# Side-chain changes in an antibody Fv modelled against a bacterial PepSY domain-containing protein

Target sequence: MKHLLLIGALLLSFSSFAGPGGGHSHGHGHSHSKKSISKEKTSEIGRYHVERLIKAGKIDASWKSSTLDKSEKKKFGKKTEWVVTFDNEKGVKGKKLYIFLKLSGEFVAANFTGK

Starting Fv: VH: DVHLQESGPGLVKPSQSLSLTCYVTGYSMFKVAISTWIRQFPGNKLEWMGYILLLGTTYYNPSLKNRISITRDTSKNQFFLKLNSVTAEDTASYYCAAKMKYKGRSGLYWGQGTTLTVSS VL: QIVLTQSPAIMSASPGEKVTLTCSASSTIKYNALYWYQQKPGSSPKLWIYSTSNLASGVPARFSGSGSGTSYSLTISSLEAEDGASYFCHQDSSDPETFGGGTKLEIK

The site on this PepSY domain-containing protein spans helical residues within E40–E51 and S62–S65, the strand residues T67–D69, D87 and K96, and loop residues including E89 and K90. The antibody's heavy chain (HC) makes most of the contacts, while its light chain (LC) meets K64, K90 and V92. Antibody residues carry a chain label, target residues carry none, and numbering is sequential along each chain.

All structures and binding effects are computational estimates that have not been tested experimentally. Each design is compared with the reference, the best design up to that point.

## HC L53Y

HC L53Y, in CDR-H2, is predicted to strengthen binding. Both side chains rest against K64, but the ring may offer the lysine's aliphatic stem a broader surface. Elsewhere, HC L55 gains contact with R47, while HC I34 leaves K64 and S65. This design becomes the reference.

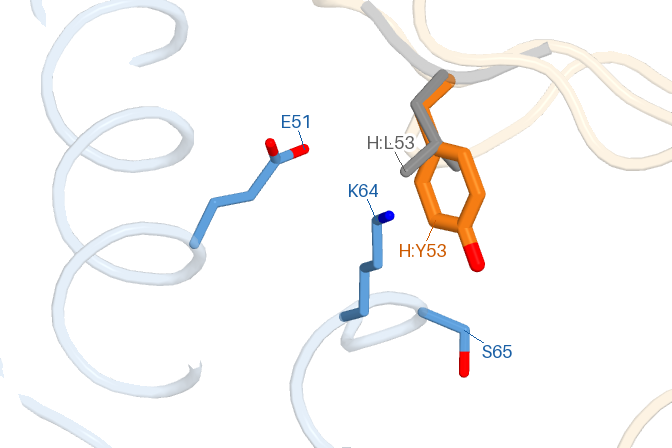
HC L53Y near E51, K64 and S65, with the old binder laid onto the new pose, the old side chain gray, the new one orange and target residues blue. Throughout, dashed lines are the polar contacts of just the one model drawn; a bond that most other predictions lack is treated as absent in the text.

## HC I34F

Predicted binding strengthens with HC I34F in CDR-H1. The isoleucine has no consistent target contact in the reference, whereas phenylalanine lies against S65, probably because its longer side chain spans the gap. Contacts also form between HC L55 and E51 and between HC K99 and T67. The change is carried forward.

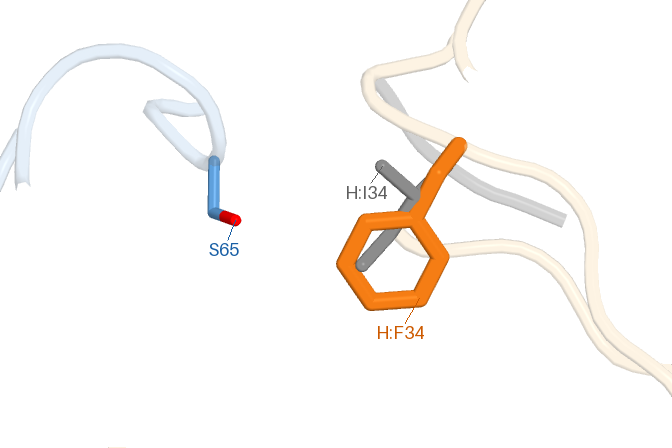
HC I34F beside S65.

## HC S106P

In CDR-H3, HC S106P is predicted to weaken binding. Serine sits against T67 and hydrogen-bonds to it, while proline touches E89 instead. Proline has no hydroxyl and constrains the backbone, either of which could contribute. The reference keeps serine.

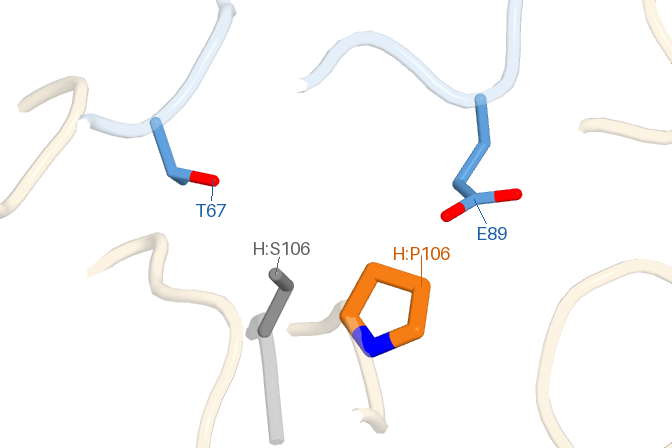
HC S106P with T67 and E89.

## HC S106R

The model also predicts weaker binding for HC S106R. Arginine preserves the interactions with T67 and adds a hydrogen bond to the S65 backbone, but HC K99 loses contact with T67 and HC K101 no longer packs against D69. The larger residue may disturb its loop neighbours, and it is not retained.

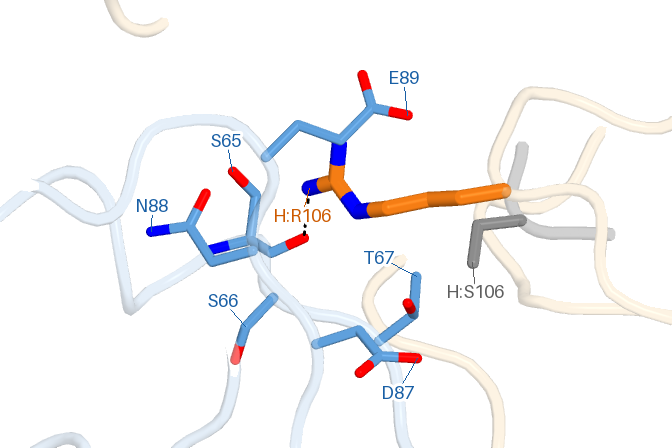
HC S106R among S65, T67, D87 and E89.

## HC K101R

HC K101R is predicted to weaken binding substantially. This CDR-H3 lysine forms salt bridges with D69 and D87, close to the like-charged K96. Arginine keeps that arrangement and adds packing against D87, so the contacts do not explain the loss. Its broad guanidinium group may fit less well than a compact amine. Lysine stays.

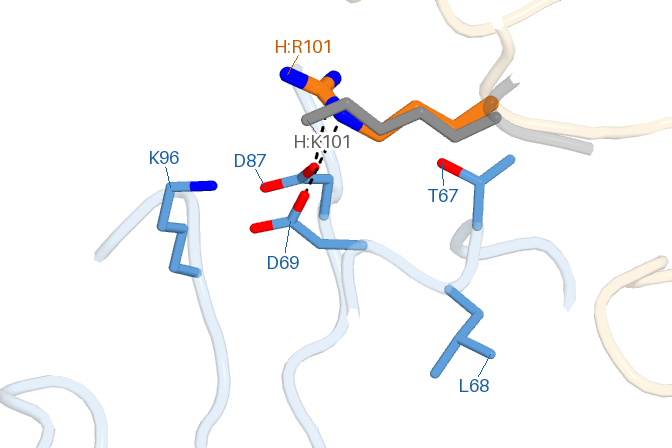
HC K101R near D69, D87 and K96.

## HC L54E

A large weakening of binding is predicted for HC L54E in CDR-H2. Leucine lies against E44 and R47, whereas the glutamate design cannot be placed reliably on the target. A carboxylate could pair with R47, but repulsion from E44 may outweigh that attraction. The reference is unchanged.

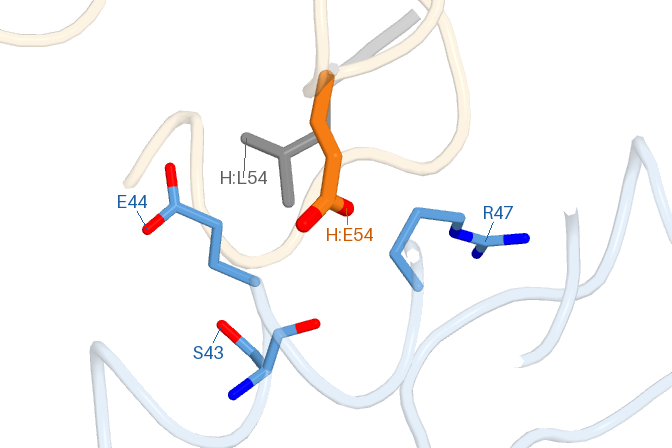
HC L54E with S43, E44 and R47.

## HC S106N

HC S106N is expected to weaken binding. Asparagine still hydrogen-bonds to T67 but loses serine's packing there, and HC L55 exchanges contact with E51 for E44. Together with proline and arginine, this suggests that the position needs small size as well as a hydrogen bond. Serine remains.

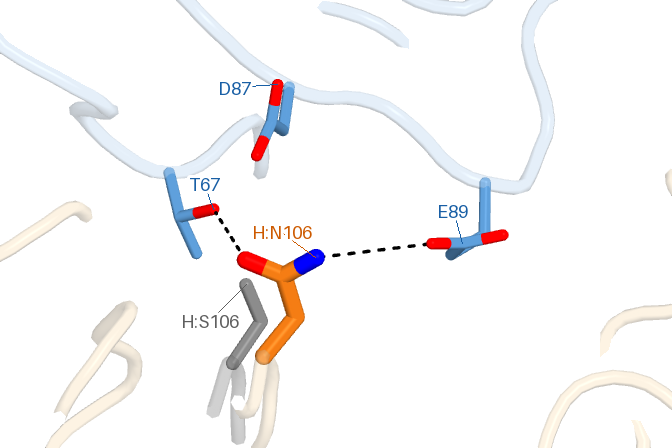
HC S106N near T67, D87 and E89.

## HC K31R

Predicted binding is essentially unchanged by HC K31R in CDR-H1. Both residues lean on L68 without forming a salt bridge, so their similar aliphatic stems probably matter more than their charged tips. The reference retains lysine.

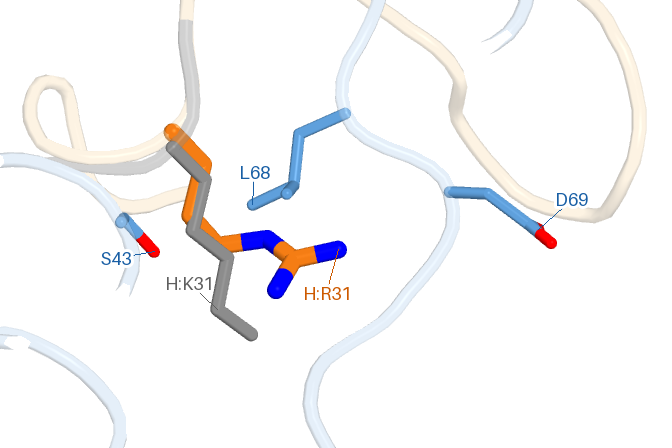
HC K31R beside S43, L68 and D69.

## HC L54W

HC L54W is predicted to weaken binding sharply. Tryptophan touches E44 and R47 as leucine does, but HC F30 separates from E40 and HC L55 from R47. The bulky indole may displace these residues from the helix, at a cost that a new salt bridge between HC K99 and E89 does not offset. The change is discarded.

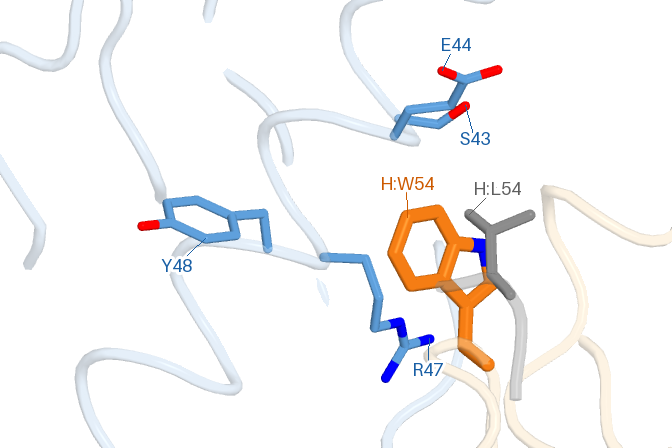
HC L54W against S43, E44, R47 and Y48.

## HC K101M

With HC K101M, predicted binding is much weaker, and no dependable pose emerges. Methionine resembles lysine in length but cannot form its salt bridges with D69 and D87. Since arginine also fares poorly, both the charge and the shape of lysine appear to matter, and it is kept.

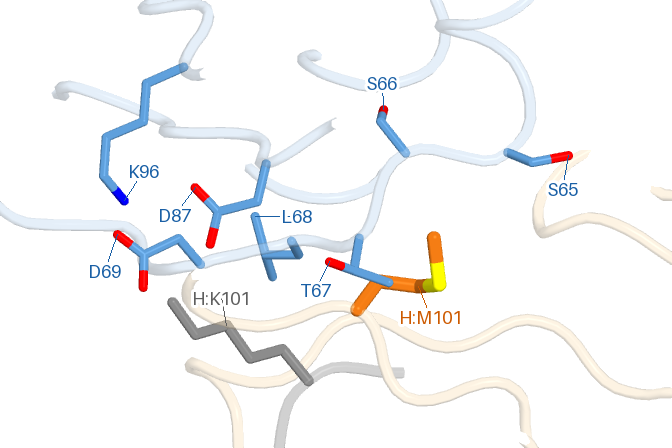
HC K101M near D69, D87 and K96, with the variant laid onto the earlier design's pose.

## HC K99Y

HC K99Y, also in CDR-H3, is predicted to weaken binding greatly. Lysine lies against T67 in the reference and reaches E89 in the HC L54W design. Tyrosine removes the charge and adds a rigid ring, but the resulting pose is too uncertain to distinguish these effects. The reference stands.

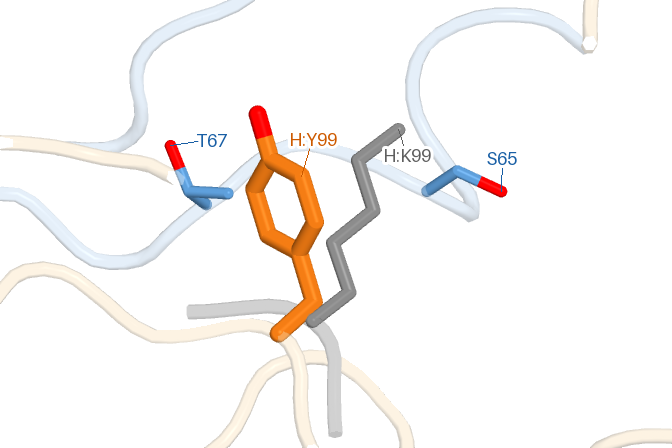
HC K99Y near S65 and T67, with the variant laid onto the earlier design's pose.

## HC Y53L

The reversion HC Y53L is predicted to weaken binding. Leucine now touches E51 rather than K64, while HC F30 loses E40 and HC L55 loses R47. New polar contacts from HC Y51 and HC K99 do not compensate. Tyrosine thus remains preferable with HC F34 present, and stays in the reference.

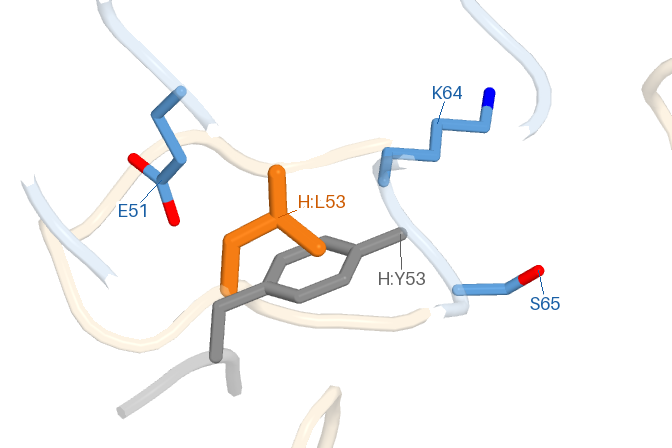
HC Y53L with E51, K64 and S65.

## HC L54Q

Stronger binding is predicted for HC L54Q. Glutamine gives up leucine's contact with E44, keeps the packing against R47 and hydrogen-bonds to S43 and R47. Its amide plausibly suits this polar surface without glutamate's charge or tryptophan's bulk.

Elsewhere, HC K99 gains a hydrogen bond to the S65 backbone and a salt bridge with E89, although both also appear with HC Y53L and so cannot alone explain the gain. HC S106 stops packing against T67, and LC D92 approaches the like-charged E89. This design becomes the reference.

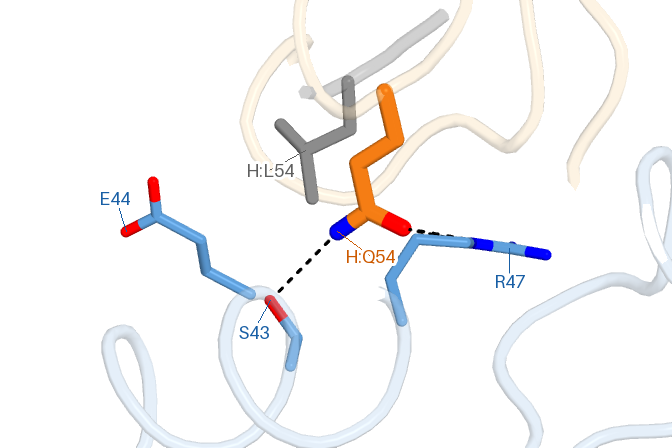
HC L54Q with S43, E44 and R47.

## HC F34Y

HC F34Y is predicted to weaken binding markedly. The ring still meets S65, but the added hydroxyl finds no hydrogen-bond partner on the target. HC Q54 loses its bond to S43, HC K99 its bond to the S65 backbone, and HC L55 its contact with E51. Despite new contacts from HC Y51 and HC K101, this suggests little room for the hydroxyl. Phenylalanine is retained.

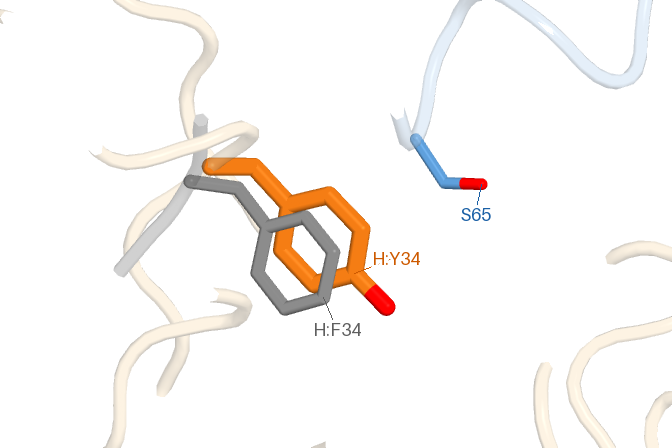
HC F34Y beside S65.

## LC Y31Q

LC Y31Q, in CDR-L1, leaves predicted binding about the same. Tyrosine rests on S62 and K90. Glutamine loses S62 but keeps K90 and hydrogen-bonds to its backbone. The salt bridge from HC K99 to E89 disappears, as does the unfavourable proximity of LC D92 to E89. These effects may cancel, and tyrosine stays.

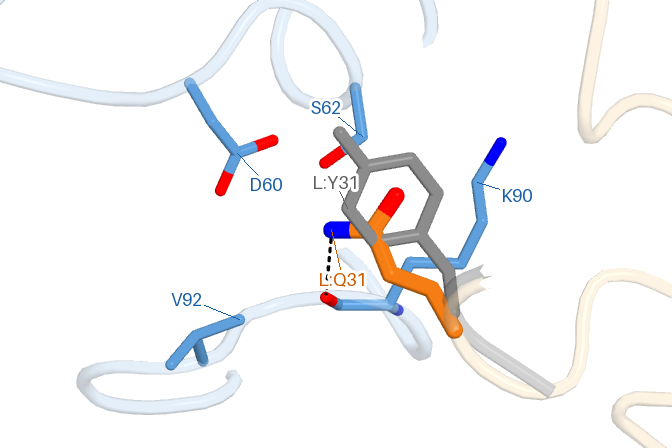
LC Y31Q near S62, K90 and V92.

## The final design

The best design combines HC I34F+L53Y+L54Q. It is predicted to bind much more strongly than the starting Fv, with a confidently modelled interface.

Final Fv: VH: DVHLQESGPGLVKPSQSLSLTCYVTGYSMFKVAFSTWIRQFPGNKLEWMGYIYQLGTTYYNPSLKNRISITRDTSKNQFFLKLNSVTAEDTASYYCAAKMKYKGRSGLYWGQGTTLTVSS VL: QIVLTQSPAIMSASPGEKVTLTCSASSTIKYNALYWYQQKPGSSPKLWIYSTSNLASGVPARFSGSGSGTSYSLTISSLEAEDGASYFCHQDSSDPETFGGGTKLEIK

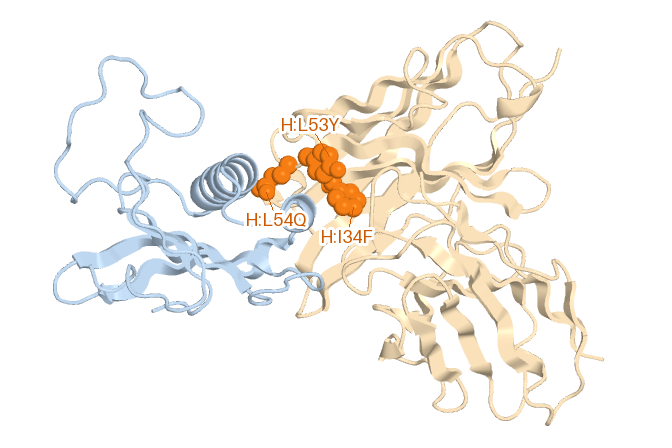
The whole final complex, with the target pale blue, the binder pale orange and the side chains that differ from the start as orange spheres.

## What the target asks of a binder

The predictions favour phenylalanine at HC 34 against S65, tyrosine at HC 53 against K64, and a neutral amide at HC 54 that hydrogen-bonds to S43 and R47. In CDR-H3, they favour lysine at HC 101 for D69 and D87, lysine at HC 99 for the S65 backbone, T67 and E89, and a small serine at HC 106 for T67.

HC F30 and HC L55 cover the E40–E51 helix, and LC D92 pairs with K90, although none of these is varied here. HC 31 tolerates lysine or arginine, and LC 31 tyrosine or glutamine.

The predictions disfavour negative charge or a bulky ring at HC 54, a hydroxyl on the HC 34 ring, tyrosine at HC 99, and proline or larger polar residues at HC 106. At HC 101, they argue against both removing the charge and supplying it through arginine.